The binder covers two exposed strand edges of an SgcJ/EcaC family oxidoreductase, along with nearby helices and loops. It is an 82-residue minibinder that lays a strand along each edge and rests two helices against the target.

Target sequence: MSDASTQIEKLYRELLDFWNRQDVKGMASLFAMDGSIVGFDGSLMNGKIQMESEIGQIFAHHRTASYVGIIREIRLLRKDVALLRAVAGMVQKGENGKNRCI

Starting binder: PPPSIATAPNGVYVLIMPDPYLAKKKKGGGPFPPVLVFVADKKLAKKIIKAAKKYGKKKVSKKILKKFEKEVEKLVKEDENN

Predicted starting complex, target first:
Amino acid sequence: MSDASTQIEKLYRELLDFWNRQDVKGMASLFAMDGSIVGFDGSLMNGKIQMESEIGQIFAHHRTASYVGIIREIRLLRKDVALLRAVAGMVQKGENGKNRCI
Amino acid sequence: PPPSIATAPNGVYVLIMPDPYLAKKKKGGGPFPPVLVFVADKKLAKKIIKAAKKYGKKKVSKKILKKFEKEVEKLVKEDENN
């Protein structure tokens, strides 16, 4: 695995870990100040400040799934562009139960 | 220095996340996004964000993901010509 691919894998693992821990500042720390997240519904979070606010509200008001991911491919399209494909499963967290893996 | 993807404080990132309200909506075919794009170039990131918004609203399938990946490749190639 190339050095760039190792950096992309690390970023993906940290992103999952921060999401699974509901660590809002951790997630935002992975992005540049003017970075962006596009949600599955096409929603857009522009900038680190907006990310912290919106992700924080998601965790405060909703039950979120946890994820376990398997990276299938990392493509370095350019020095400053990488594409990562993964298969990930949701782990449902119950208020009275423990996490169950797929 | 290494590429300014994701680990550079001055980079711009694009990520397709699952719907944050997964407990209230039927899943779109997959968990944490099956395709992520990491971009450090701000102008290119804006173009990729537009593509991600278009394809992110659709049900996730192998066909849609391939179309999104091809669109990203096209945008990168077009950017090299500018």

All structures here are computed, and each effect on binding reflects how a structure-predicting model rates the interface, not a measurement. Swaps are always in the binder, and each variant is built on and compared with the incumbent, the best design so far.

What does L36M/V72P do? Binder Leu36 lies against target Tyr12 and Leu84, while Val72, in the binder's second helix, grazes target Leu77 and Leu83.

Prediction: The variant scores far below the starting design. Met36 keeps its backbone hydrogen bond to Leu84 but stops packing against it. Pro72 meets Leu77, yet proline cannot donate a helical hydrogen bond, so a disturbed helix is a plausible cause.

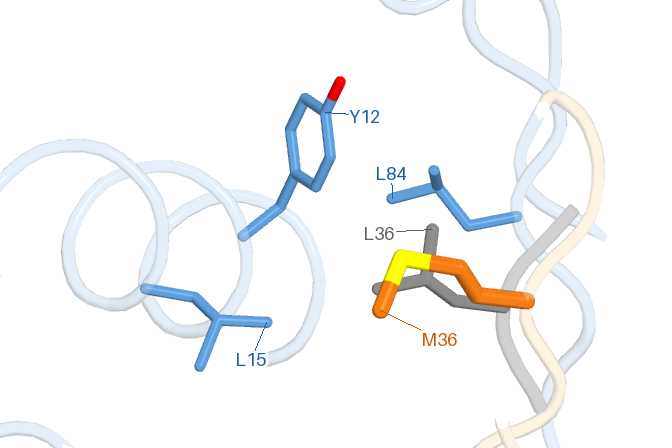
L36M beside target Tyr12, Leu15 and Leu84, with the old side chain gray, the new one orange and target residues blue. Only one of the repeated predictions is pictured each time, with dashes for its possible hydrogen bonds; a bond that most other predictions lack is treated as absent in the text.

How does Y13L/L15R/L36V fare? On the binder's first strand, Tyr13 covers target Leu30, Phe31 and Ala32, and Leu15 meets target Leu15, Phe31 and Ile37. Binder Leu36 touches target Tyr12 and Leu84.

Prediction: Predicted affinity decreases. Leu13 retains only Phe31, Arg15 keeps just a backbone bond to target Val38, and Val36 leaves Tyr12. Thinner packing across both strands probably adds up.

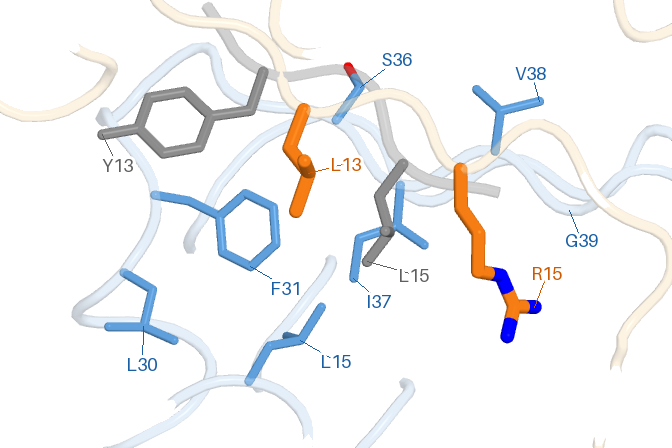
Y13L and L15R near target Leu15, Leu30, Phe31 and Ile37.

What follows from K25H/L44D? Binder Lys25 has no lasting partner, and Leu44, in the first helix, skims target Arg78 and Val81.

Prediction: This is a much poorer predicted binder. Asp44 forms a salt bridge with Arg78 and contacts Val81, but it also approaches target Asp80, and the binder shifts. Repulsion between the acids may outweigh the new bridge.

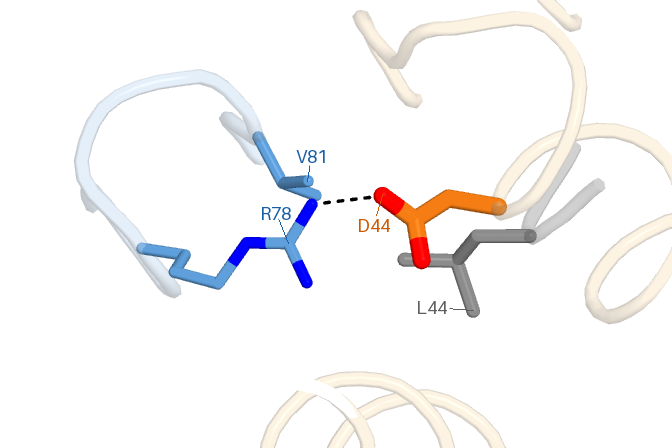
L44D with target Arg78 and Val81.

What about V37S/I49L/K53R? Binder Val37 rests on target Leu83, Ile49 on target Ser36, Val38 and Leu44, and Lys53 only brushes target Val38 and Gly42.

Prediction: Predicted affinity decreases sharply. The binder cannot be placed reliably, so there are no new contacts to read. A polar serine facing leucine, or a changed shape at position 49, could be responsible.

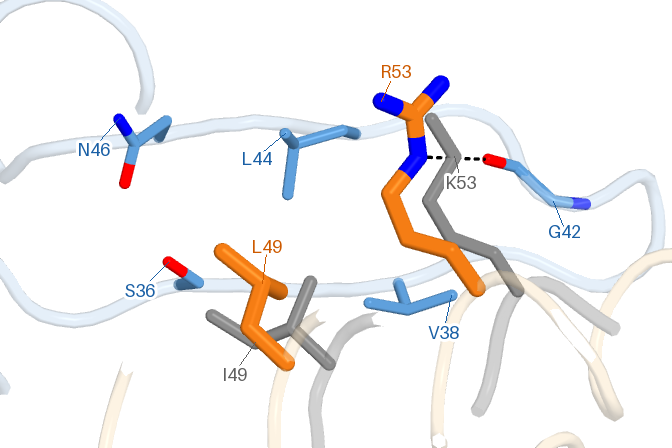
I49L and K53R with target Ser36, Val38, Gly42 and Leu44.

Where does N10E/P34T/K53R land? Binder Asn10 lightly touches target Ala32, Pro34 shares a backbone bond with target Ala86, and Lys53 lies near target Val38 and Gly42.

Prediction: It scores above the starting design and becomes the incumbent, carrying all three swaps forward. Glu10 makes a backbone bond with Ala32, Thr34 adds packing on Ala86, and Arg53 bonds to the Gly42 backbone and leans on target Leu44. Backbone bonds also appear to target Ala88 and Met90, suggesting that removing proline lets the second strand pair further, though no swap is tested alone.

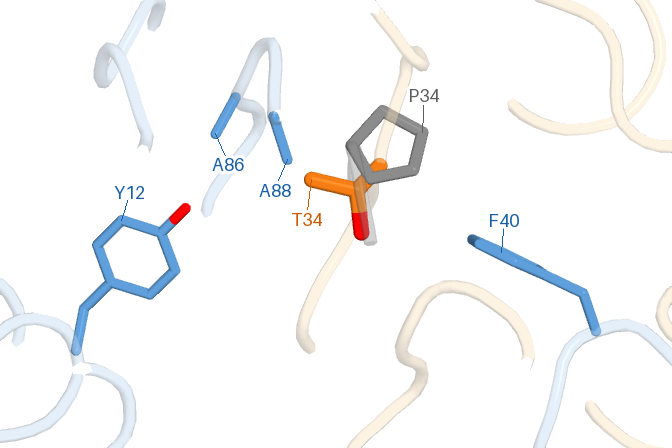
P34T among target Tyr12, Phe40, Ala86 and Ala88.

How does E10K/L15Q/K27R compare? Binder Glu10 bonds to target Ala32, Leu15 sits against target Leu15 and Phe31, and Lys27 just reaches target Gln92.

Prediction: It scores about level with the incumbent, which stays. All three new residues make only glancing contacts, and backbone bonds to Ala32 disappear. The contacts do not explain why this costs so little.

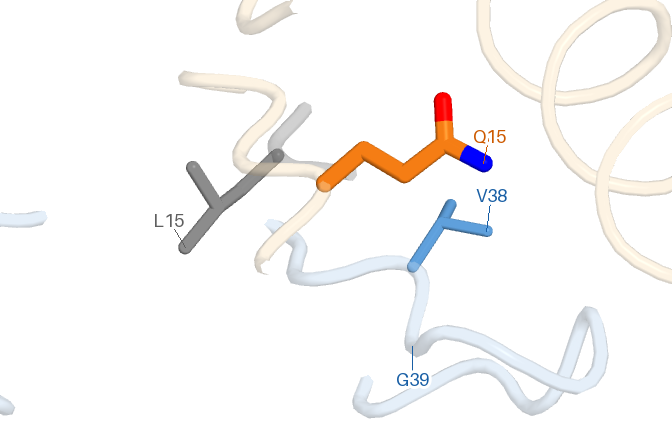
L15Q near target Val38 and Gly39, with the old binder overlaid on the new pose.

What happens with M17E/A40L? Binder Met17 has a backbone bond to target Phe40, and Ala40 both bonds to and rests against target Asp80.

Prediction: Predicted affinity is essentially unchanged, and neither swap is kept. Glu17 and Leu40 preserve these contacts, perhaps because backbone bonds can survive a change of side chain.

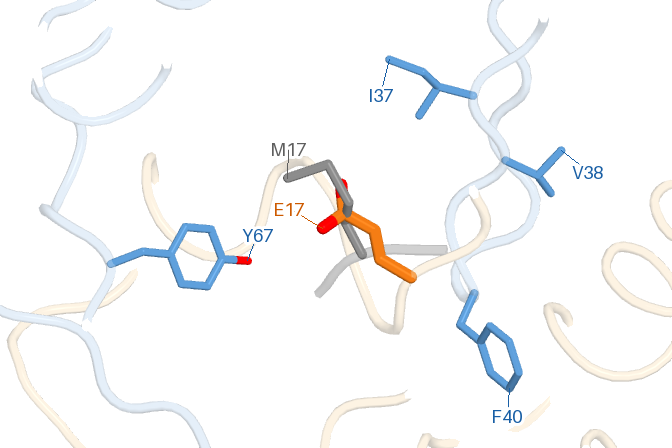
M17E with target Ile37, Val38, Phe40 and Tyr67.

What comes of V35W/K57H? Binder Val35 skims the target strand from Leu83 to Arg85, while Lys57 has no consistent contact.

Prediction: The variant is a poorer predicted binder. Trp35 lies on Arg85 and His57 grazes target Phe40 and Gly42, but binder Gly29 loses its backbone bond to target Met90. The bulky ring may disturb pairing further along the edge.

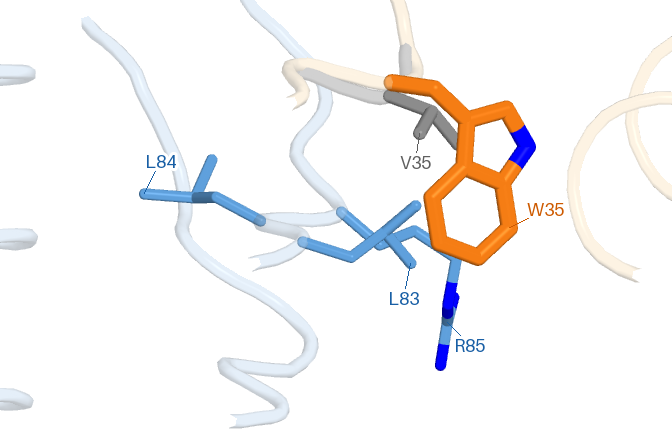
V35W beside target Leu83, Leu84 and Arg85.

And V12L/V14A? Binder Val12 touches target Phe31 and makes backbone bonds with target Leu30 and Ala32, while Val14 hardly meets target Ser36.

Prediction: Predicted affinity increases, and both swaps join the incumbent. Leu12 keeps the old contacts and also reaches target Leu11, while Ala14 remains peripheral. A longer nonpolar side chain plausibly fills this hydrophobic patch better, although Ala14 may contribute.

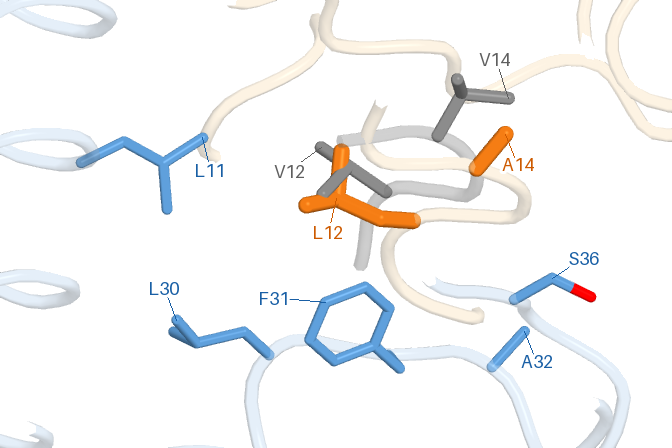
V12L and V14A with target Leu11, Leu30, Phe31, Ala32 and Ser36.

What is the effect of I16V/L36V? Binder Ile16 contacts target Val38, and Leu36 contacts target Tyr12 while bonding to the backbone of target Leu84.

Prediction: The two designs score alike, so the incumbent stands. Both valines keep those contacts, suggesting that a slightly smaller hydrophobic residue suffices at each site.

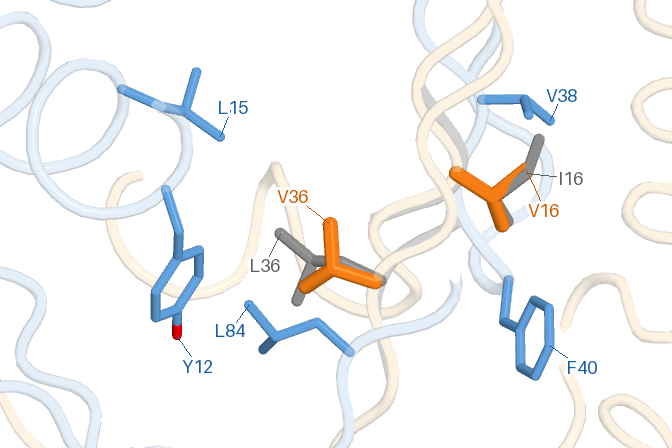
L36V and I16V near target Tyr12, Val38 and Leu84.

How does K26R/A40I turn out? Binder Lys26 brushes target Arg63 and Gln92, and Ala40 sits against target Asp80.

Prediction: It scores below the incumbent. Arg26 settles on target Met90, which binder Leu22 leaves, and Ile40 keeps Asp80. Since leucine was tolerated at position 40, size alone seems an unlikely cause; isoleucine's branching near the backbone or a rearranged loop might matter.

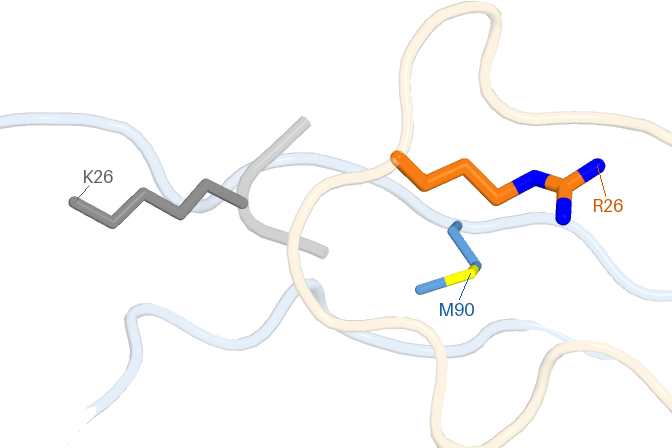
K26R beside target Met90, with the old binder overlaid on the new pose.

What does G29D/F68G bring? Binder Gly29 makes a backbone bond with target Met90, and Phe68, in the second helix, lies against target Phe40.

Prediction: Predicted affinity decreases. Both interactions fade to a light touch. The loop may need glycine's flexibility, while glycine in the helix removes an aromatic contact and probably loosens the fold.

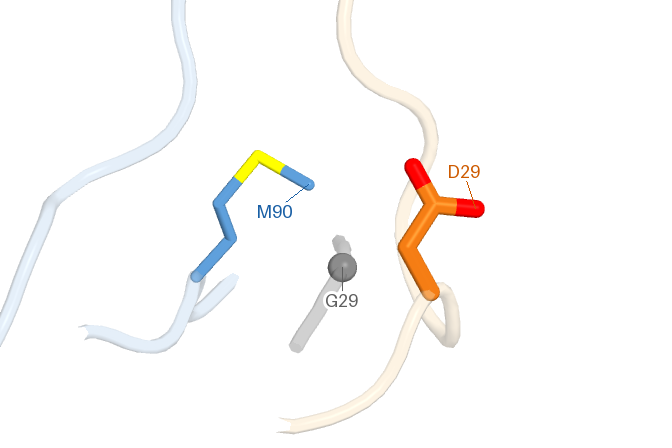
G29D next to target Met90.

How about I5D/L12F/E73Q? Binder Ile5 nestles among target Ile8, Asp80, Val81 and Ala82. Binder Leu12 meets target Leu11 and Phe31, and Glu73 forms a salt bridge with target Arg75.

Prediction: A poorer predicted binder results. Asp5 leaves its niche, Phe12 keeps Leu11 but loses Phe31, and neutral Gln73 gives up the bridge. Any of these could hurt, and a charge seems ill suited to the largely nonpolar niche.

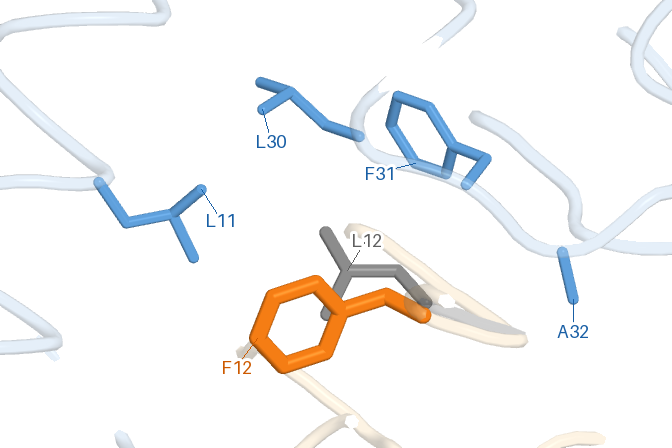
L12F among target Leu11, Leu30, Phe31 and Ala32.

Where does L22F/T34F stand? Binder Leu22 touches target Tyr67 and Met90, and Thr34 lies on target Ala86.

Prediction: The variant scores below the incumbent. Phe34 reaches target Tyr67 and Ala88, while binder Phe22 and Met17 both lose Tyr67. The added rings may crowd out existing packing.

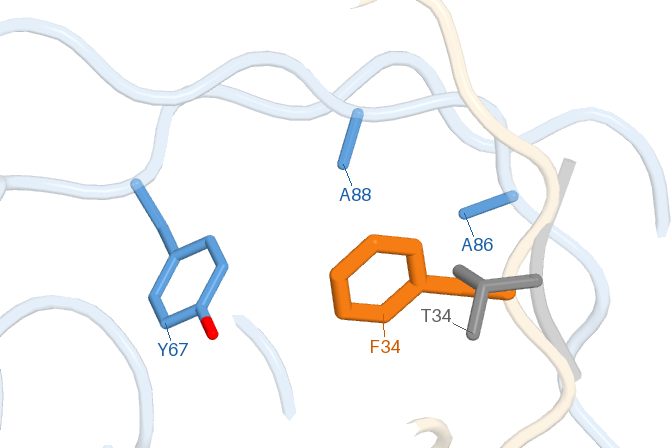
T34F with target Tyr67, Ala86 and Ala88.

What results from F32W/V39T/I49E? Binder Phe32 spans target Ala88, Gly89 and Met90, Val39 grazes target Asp80 and Val81, and Ile49 rests on target Val38.

Prediction: Predicted affinity decreases. Trp32 and Glu49 keep the same partners, and Thr39 even adds a hydrogen bond to the Asp80 backbone. Placing a charge against nonpolar Val38, which binder Ile16 also leaves, is one possible cost.

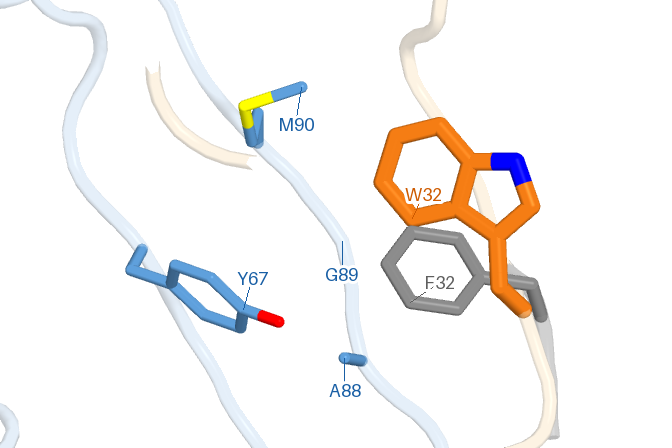
F32W near target Tyr67, Ala88, Gly89 and Met90.

How does A6V/L15A/F32M do? Binder Ala6 touches target Gln7, Leu15 meets target Leu15 and Phe31, and Phe32 covers target Ala88 through Met90.

Prediction: It is a poorer predicted binder. Val6 adds target Ala4, but Ala15 loses target Leu15, and Met32 keeps only its backbone bond. Because glutamine was tolerated at position 15, the missing ring at 32 may be the larger loss.

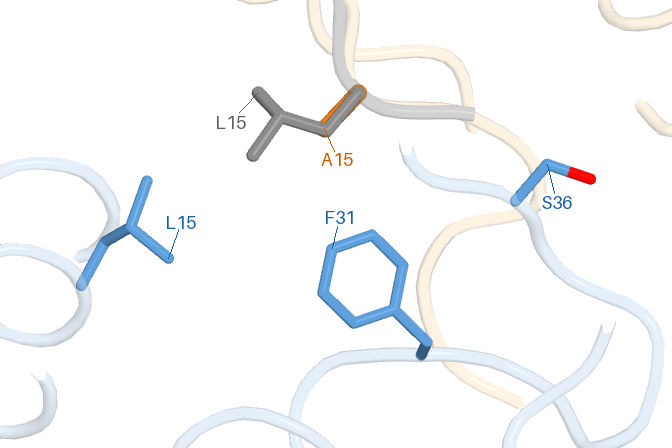
L15A beside target Leu15, Phe31 and Ser36.

What happens with F38W/I49V? Binder Phe38 sits among target Ile8, Leu11, Tyr12 and Leu84, and Ile49 contacts target Val38.

Prediction: This variant scores below the incumbent. Val49 still meets Val38, but Trp38 loses Ile8 and Leu84, suggesting that the larger ring fits this hydrophobic pocket less well.

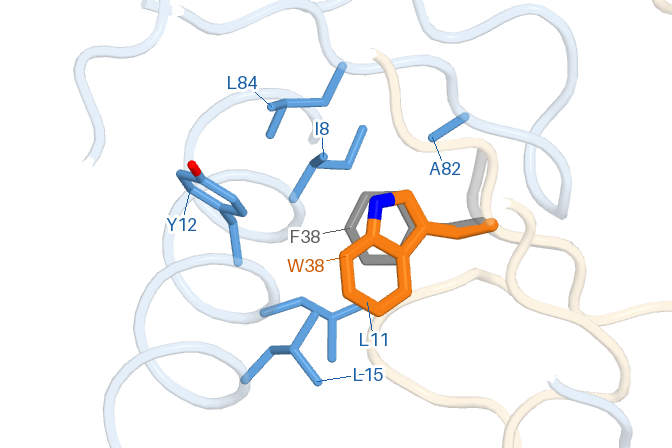
F38W among target Ile8, Leu11, Tyr12 and Leu84.

The best design overall carries N10E/V12L/V14A/P34T/K53R. It scores far above the starting design, and its interface is predicted with confidence.

Final binder: PPPSIATAPEGLYALIMPDPYLAKKKKGGGPFPTVLVFVADKKLAKKIIKAARKYGKKKVSKKILKKFEKEVEKLVKEDENN

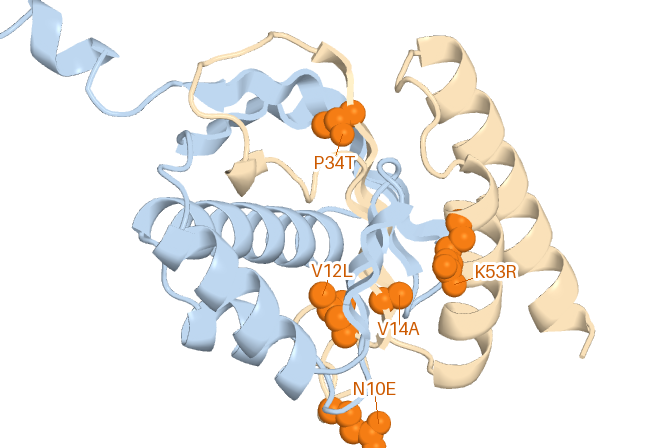
The final complex, with the target pale blue, the binder pale orange and side chains that differ from the start as orange spheres.

The predictions favor a binder that pairs its backbone along both target edges, from Leu30 to Phe40 and from Asp80 to Met90. Nonpolar side chains fill in alongside: binder Ile5 and Phe38 around target Ile8, Leu12 against target Leu11 and Phe31, leucine or valine at 36 against target Tyr12, Phe32 over target Ala88 to Met90, Ile49 on target Val38, and Phe68 on target Phe40. The favored design also has a flexible Gly29, a compact Thr34, Arg53 lying on target Leu44, and Glu73 paired with target Arg75. Binder positions 15 and 17 tolerate at least some polar replacements.

Since the swaps come in groups, the cautions remain inferences. The predictions lean against proline or glycine in the second helix, acids at binder positions 5, 44 and 49, and added aromatic bulk at 12, 34, 35 and 38, where a bigger side chain tends to come with lost contacts.